Side-chain changes in a nanobody designed against a Geoglobus ahangari MGMT family protein

The starting design is a 112-residue nanobody that sits against its target, an MGMT family protein from Geoglobus ahangari, mainly through its framework and CDR2 loop. All structures and effects described here come from computational prediction and assessment of the interface, not from measurement.

Target sequence: MLERIIVKWDPSFVLEVEKGTVKRAYFGNEGDEIITTDFSKKLKKELRKYFKGTTTDFEWVNVEYPKSSERILKEVRKIPFGKTVTYGDLAKRLRTSPRAVGVALRMNRIPVIIPCHRVVAKRGLGGYSYGIEIKRKLLSLENP

Starting nanobody: EVQLVESGGGLVQAGGSLRLSCVASGITISSNAMAWYRQPPGNERDWVATIYKSLKIYADSVKGRFTVSRDNAKNTLYLQMNSLEPEDTATYYCWDVTNSIWGQGTLVTVSS

Folding the sequences together gives this model.
């Protein structure tokens, strides 16, 4: 059963869930909300807290990773609410290159839950697949 | 070799209790997000509970009846199930959310 969670923000945040697993997330409206499981009900409640600026942990949320990026994206999930790391620092932790980190972040189909917005350049925000304005808003939300 | 092995399932009367265990080997689970899922006969797996650090969260259908916990010294995850109902009949799986690893499952049957 495919579920769709819509969390009000500017823009709205949408998640697609199947069998207790987040498959995809994005910003903007798409379709109708469909919530049929306790997993999705709880996830929506926690996301509403997050978008109000409350410190919220999503490490409990099961997600579908792109196979080639899974290792890097799992490390990204360890970056705490309100904290950031650089591409270079993350690359050193994983014994890989900043370019490989950048590629993996662009492959992230599940923003916020996998908090790629918390990975920044040494000077400035760096890029963000969902738009630099959204990245800035997420970082401000977490550290006003 | 990494394994999660569930145990403690069985046949129980409605209103009864069971304690499920999930023993991890090949990994340490003390800092991982760990979950219980269940699959009723003929249905899809559905989330039951998650524990991560001090966070314990539950599906509404089991809140107040089930308690998730862990014993880090024994590298073991638990699910205490009280006030069991026939609708709780399922194969119960532990899931290491952090490492994406399923256990093999343990069957719980609740009869009237």
């Amino acid at each position: 059963m495919l579920e769709r969670i819509i969390v009000k923000w500017d823009p709205s945040f949408v998640l697609e869930v199947e069998k207790g697993t987040v498959k995809r997330a994005y910003f903007g409206n798409e379709g109708d909300e469909i919530i049929t499981t306790d997993f999705s009900k709880k996830l929506k409640k926690e996301l509403r807290k997050y978008f109000k600026g409350t410190t919220t942990d999503f490490e409990w949320v099961n997600v579908e990773y792109p196979k080639s990026s899974e290792r890097i994206l799992k490390e990204v999930r360890k970056i705490p609410f309100g904290k950031t790391v650089t591409y270079g620092d993350l690359a050193k932790r994983l014994r890989t290159s900043p370019r490989a980190v950048g590629v993996a972040l662009r492959m992230n189909r599940i923003p916020v839950i996998i908090p790629c917005h918390r990975v920044v350049a040494k000077r400035g925000l760096g890029g963000y697949s969902y738009g630099i304005e959204i990245k800035r808003k997420l970082l401000s939300l977490e550290n006003p | 070799e990494v394994q999660l092995v569930e145990s403690g399932g069985g046949l129980v009367q409605a209103g009864g209790s069971l304690r499920l265990s999930c023993v991890a080997s090949g990994i340490t689970i003390s800092s991982n997000a760990m979950a219980w899922y269940r699959q009723p006969p003929g249905n899809e797996r559905d989330w039951v509970a998650t524990i991560y650090k001090s966070l314990k969260i539950y599906a509404d259908s089991v809140k107040g009846r089930f308690t998730v916990s862990r014993d880090n010294a024994k590298n073991t995850l638990y699910l205490q199930m009280n006030s069991l109902e026939p609708e709780d009949t399922a194969t119960y799986y532990c899931w290491d959310v952090t490492n994406s690893i399923w256990g093999q499952g343990t069957l719980v049957t609740v009869s009237s």

Numbering runs sequentially along each chain and follows no antibody scheme. Binder W47, T50 and I57 gather around target W60, with W47 also reaching target F39 and K42. Binder Y52 lies against target D57 and E59, and binder W95 against target N62. Hydrogen bonds join binder Y37 to the backbone of target G20 and binder S61 to target D38. Each candidate makes one change to the reference, the best nanobody so far.

Candidate 1 makes the change Y52Q in CDR2, where the tyrosine rests on target D57 and E59. It comes out behind in the prediction. No reliable pose emerges, so the glutamine's contacts are unknown, but it may be a poor substitute for the ring's broad packing surface.

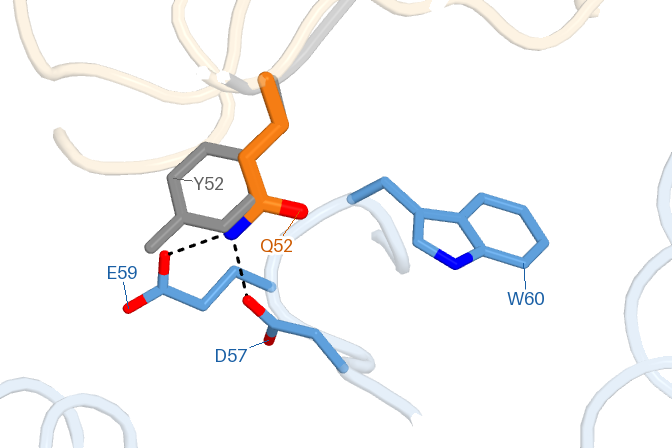
Y52Q beside target D57, E59 and W60, with the old side chain in gray, the new one in orange and target residues in blue. Throughout, dashed lines are the polar contacts of just the one model drawn; only those that persist from model to model count as bonds in the text.

Candidate 2 carries V97I in CDR3, where the valine only grazes target E59, W60, V61 and N62. It is predicted to bind far better and becomes the reference. The isoleucine packs against target N62, binder A33 meets target W60, and binder Y37 gains hydrogen bonds to target T21 and N62, although some packing on target K42 and W60 is lost. The extra carbon probably fills space that valine left open.

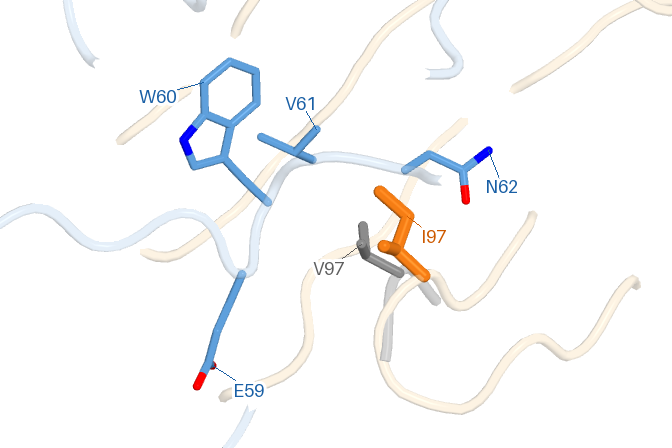
V97I with target E59, W60, V61 and N62.

Candidate 3 introduces A33N in CDR1, replacing a methyl group that lies against target W60. The change is predicted to destabilize the complex greatly. The asparagine makes only glancing contact with target E59 and W60, and polar links to target K19, N62 and K74 disappear elsewhere. A larger side chain here may keep the surfaces from closing together.

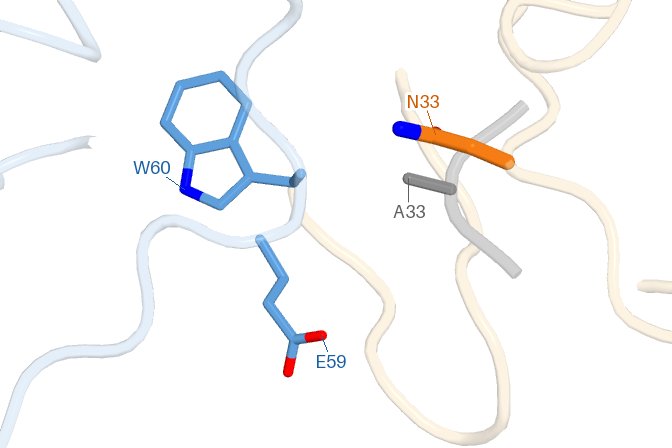
A33N with target E59 and W60.

Candidate 4, Y52G, removes a side chain that now hydrogen-bonds to target D57 and lies across target D57, E59 and W60. The prediction puts it far behind the reference. Its placement is uncertain, plausibly because glycine offers nothing to cover this patch.

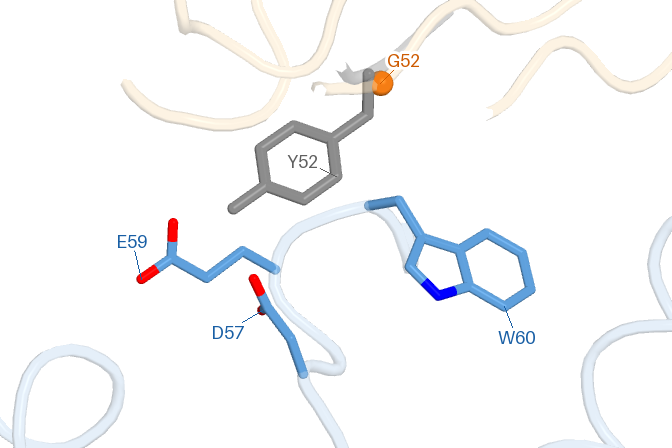
Y52G, overlaid on the earlier design's pose, with target D57, E59 and W60.

In candidate 5, I97F puts an aromatic ring in place of the isoleucine touching target N62. Predicted binding is much worse. The model finds no dependable arrangement, and the rigid ring may be too bulky for a space that accommodates isoleucine.

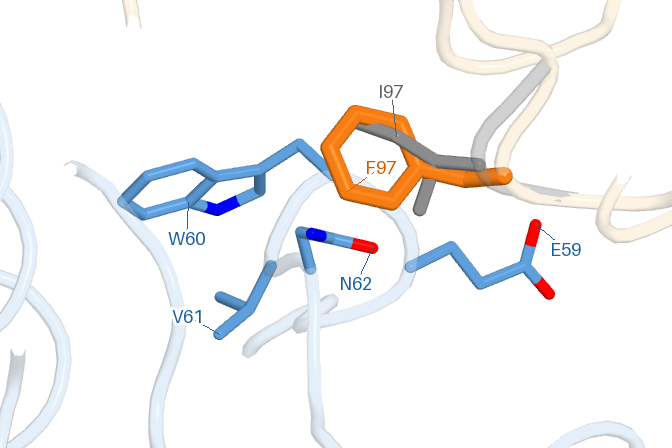
I97F, overlaid on the earlier design's pose, with target E59 through N62.

Candidate 6 uses Y52N, exchanging the tyrosine on target D57, E59 and W60 for a short amide. It comes out far behind in the prediction. The asparagine hydrogen-bonds to target E59, but the nanobody shifts, gaining framework contacts with target M1, T37 and D38 while losing the A33 packing and Y37 bonds that arrived with V97I. Asparagine may be too short to span the patch the tyrosine covered.

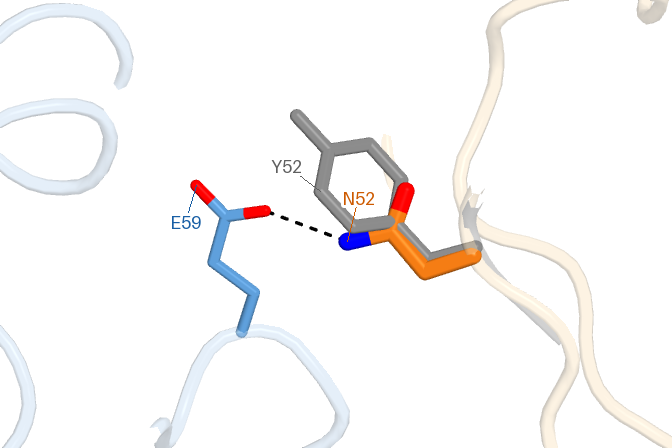
Y52N with target E59, the earlier binder overlaid on the new pose.

Candidate 7 makes A59G in CDR2, at an alanine with no persistent target contact in the reference. The change is predicted to stabilize the complex and is carried forward. The glycine has no persistent contact either, so contacts do not explain the gain. Added backbone freedom is one possibility.

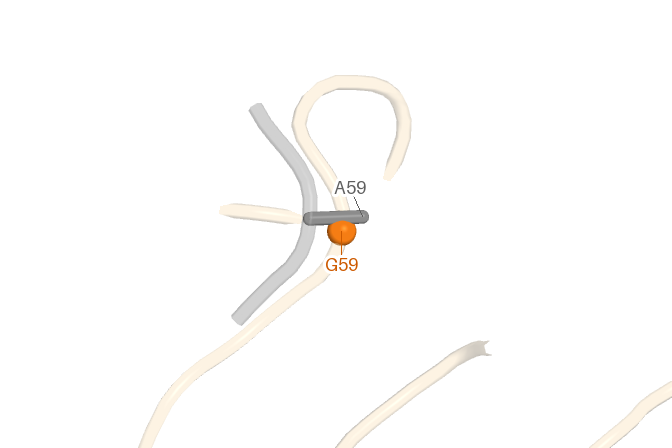
A59G, with no target residue near enough to be drawn.

Candidate 8 carries L55G, removing a CDR2 leucine that leans on target K42 and W60. It is predicted to bind much worse, and no clear pose results. The leucine probably supplies useful nonpolar cover for the tryptophan ring and the lysine's hydrocarbon stem.

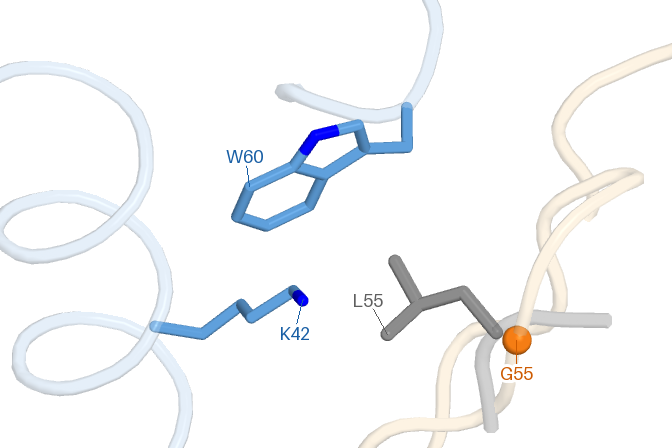
L55G, overlaid on the earlier design's pose, with target K42 and W60.

Candidate 9 applies I97F to the reference that now includes G59, where the isoleucine still touches target N62. The prediction places it far behind. It again lacks a reliable pose, suggesting that the CDR2 glycine does nothing to make room for the ring.

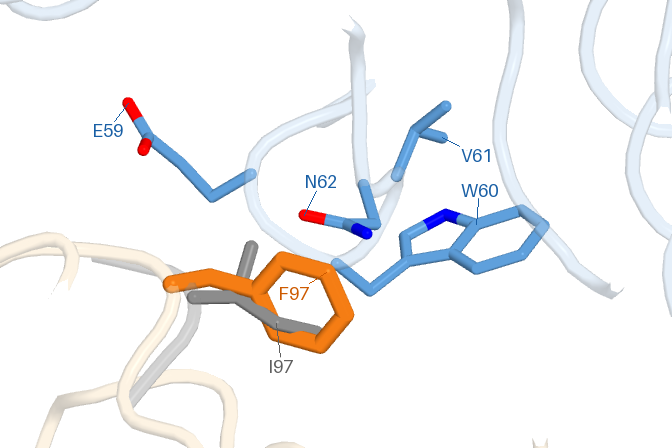
I97F in the G59 nanobody, overlaid on the earlier design's pose, with target E59 through N62.

Candidate 10, A33E, substitutes an acidic side chain for the alanine against target W60. A large destabilization of the complex is predicted. The nanobody cannot be placed with confidence, but glutamate would likely bring both crowding and a repelling charge near target E59.

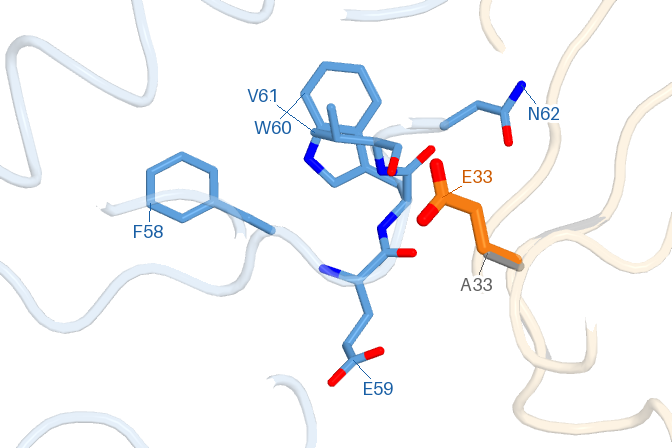
A33E, overlaid on the earlier design's pose, with target F58 through N62.

Candidate 11 makes A33Y, offering target W60 an aromatic neighbor in place of the same methyl group. It is predicted to bind far worse and has no settled pose. With amide, acid and ring all disfavored, size seems to be the common problem.

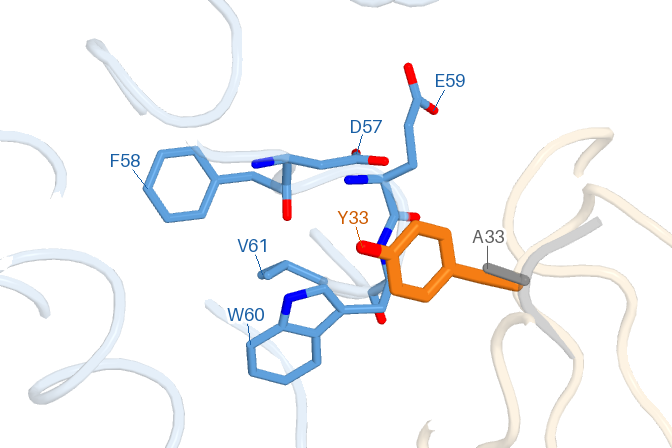
A33Y, overlaid on the earlier design's pose, with target D57 through V61.

Candidate 12 introduces T98N in CDR3, where the threonine just brushes target K74. It falls far behind in the prediction, even though the asparagine forms a hydrogen bond to the backbone of target E59. The contacts do not account for this result, though the branched threonine may help shape the loop.

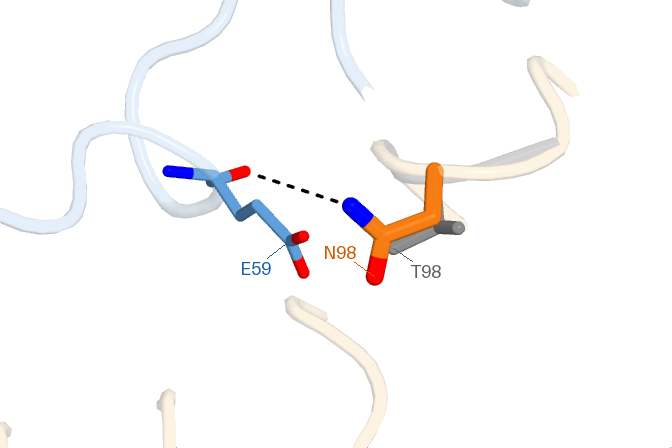
T98N with target E59.

In candidate 13, W95S replaces a CDR3 tryptophan that both packs against and hydrogen-bonds to target N62. It comes out ahead in the prediction and becomes the reference. The serine makes no lasting target contact, and the pose shifts. Binder Y37 trades its bonds to target T21 and N62 for packing and a backbone bond at target G20, while binder E44 trades a salt bridge with target K19 for a bond to the backbone of target M1. Removing the bulky ring may let the framework settle more comfortably.

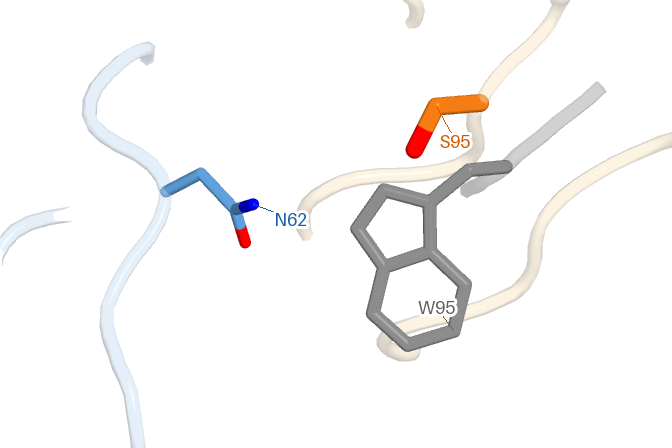
W95S with target N62.

Candidate 14 carries I97N, a polar replacement of similar size for the isoleucine on target N62. The change is predicted to destabilize the complex strongly. The asparagine keeps that packing and bonds to the backbone of target W60, while binder E44 loses contact with target E18 and K19. The new bond may not repay the cost of stripping water from an amide.

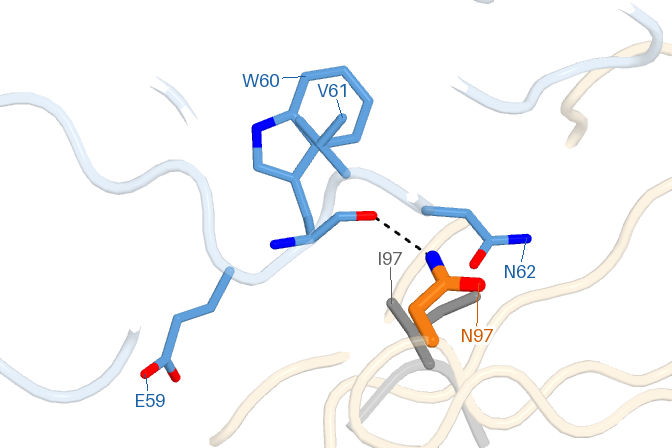
I97N with target E59, W60, V61 and N62.

Candidate 15, S100A, removes the hydroxyl from a CDR3 serine in light contact with target Y65, E70 and K74. Binding is predicted to be much worse. The alanine rests on target Y65, and contacts with target D57 and W60 are gained elsewhere, but binder I57 leaves target K42. These exchanges give no clear explanation, although a hydroxyl may better suit the charged surroundings.

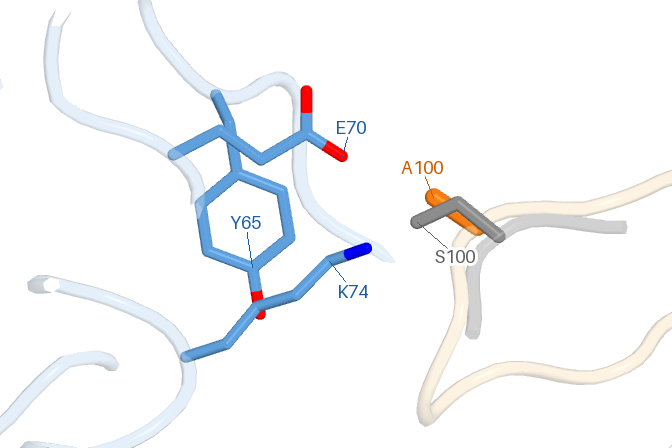
S100A with target Y65, E70 and K74.

Candidate 16 makes Y52R, at a tyrosine that in the current reference packs against target E59. It is predicted to bind better, and the change is kept. The arginine preserves that packing and forms salt bridges with target D57 and E59, while binder S100 gains a hydrogen bond to target K74. Unlike glutamine, asparagine or glycine, arginine combines long reach with positive charge, which probably suits this acidic pair.

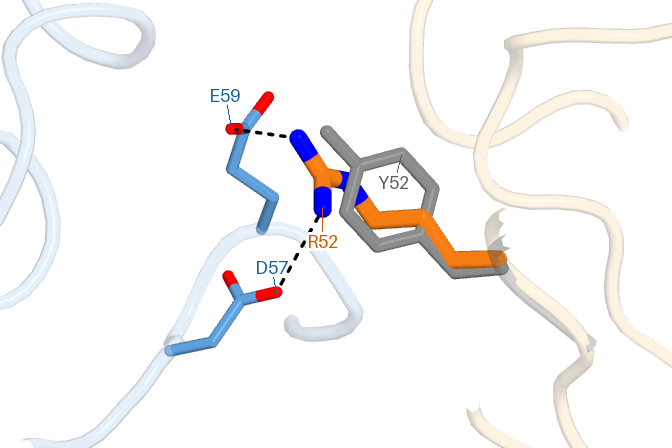
Y52R with target D57 and E59.

Candidate 17 introduces I97R, placing a long, charged side chain where isoleucine meets target N62. The prediction leaves it far behind, without a trustworthy pose. Together with the other variants, this suggests a site for a nonpolar group of limited size.

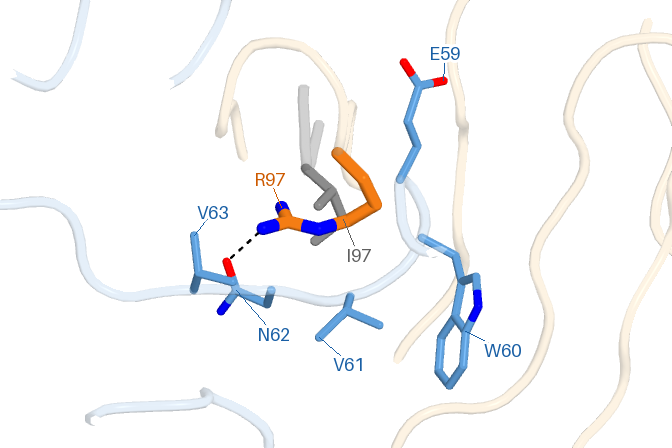
I97R, overlaid on the earlier design's pose, with target E59 through V63.

Candidate 18, G59A, restores the original alanine where the glycine now skims target D38. It is predicted to bind worse. The methyl group packs against target D38, but the backbone of binder S61 loses its hydrogen bond to that residue. The methyl may obstruct a close approach, consistent with the earlier preference for glycine.

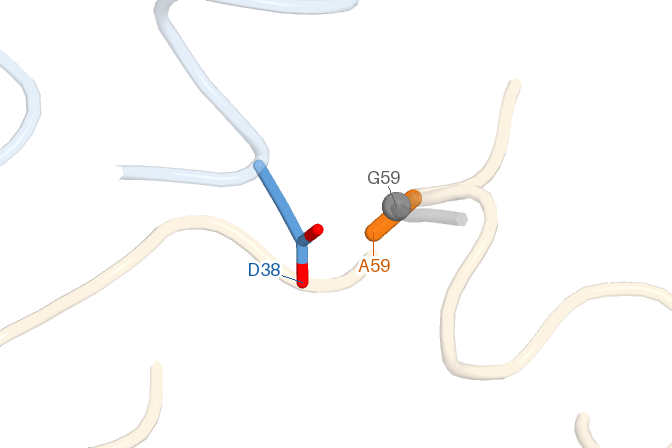
G59A with target D38.

The best design overall is candidate 16, which carries Y52R, A59G, W95S and V97I. It comes out far ahead of the starting design in the prediction, and its interface is modelled with confidence.

Final nanobody: EVQLVESGGGLVQAGGSLRLSCVASGITISSNAMAWYRQPPGNERDWVATIRKSLKIYGDSVKGRFTVSRDNAKNTLYLQMNSLEPEDTATYYCSDITNSIWGQGTLVTVSS

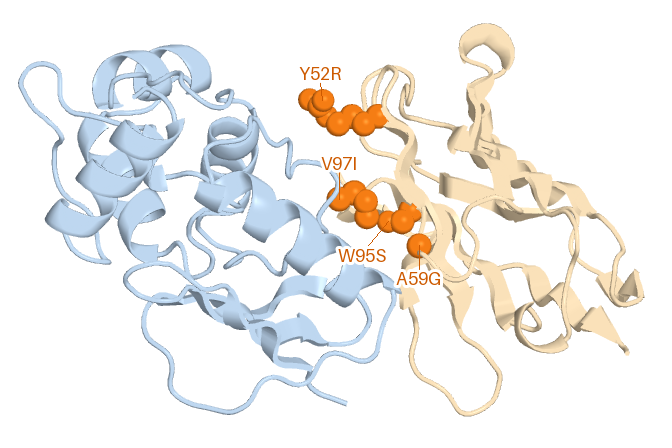
The whole final complex, with the target in pale blue, the binder in pale orange and side chains that differ from the start as orange spheres.

Against this target, the predictions favor a binder that covers target W60 and neighboring F39 and K42 with largely nonpolar surface, supplied here by binder W47, T50 and I57. Framework contacts carry much of the remaining interface. Binder Y37, E44, R45 and D46 hydrogen-bond to the target backbone, binder D60 forms a salt bridge with target K45, and binder S61 bonds to target D38. These residues were not varied, so their individual contributions are untested.

In the binder's loops, the predictions favor a long, positive side chain at 52 facing target D57 and E59, and a medium-sized aliphatic one, isoleucine, at 97 against target N62. They prefer small residues at binder positions 33, 59 and 95, and retention of binder L55, T98 and S100, the last of which joins binder N99 in bonding to target K74. They disfavor enlarging 33, putting a short or amide side chain at 52, removing the side chain at 55, and placing an aromatic, polar or charged group at 97. An added hydrogen bond is not enough by itself, since asparagine gains one at 52, 97 and 98 and is predicted to bind far worse each time.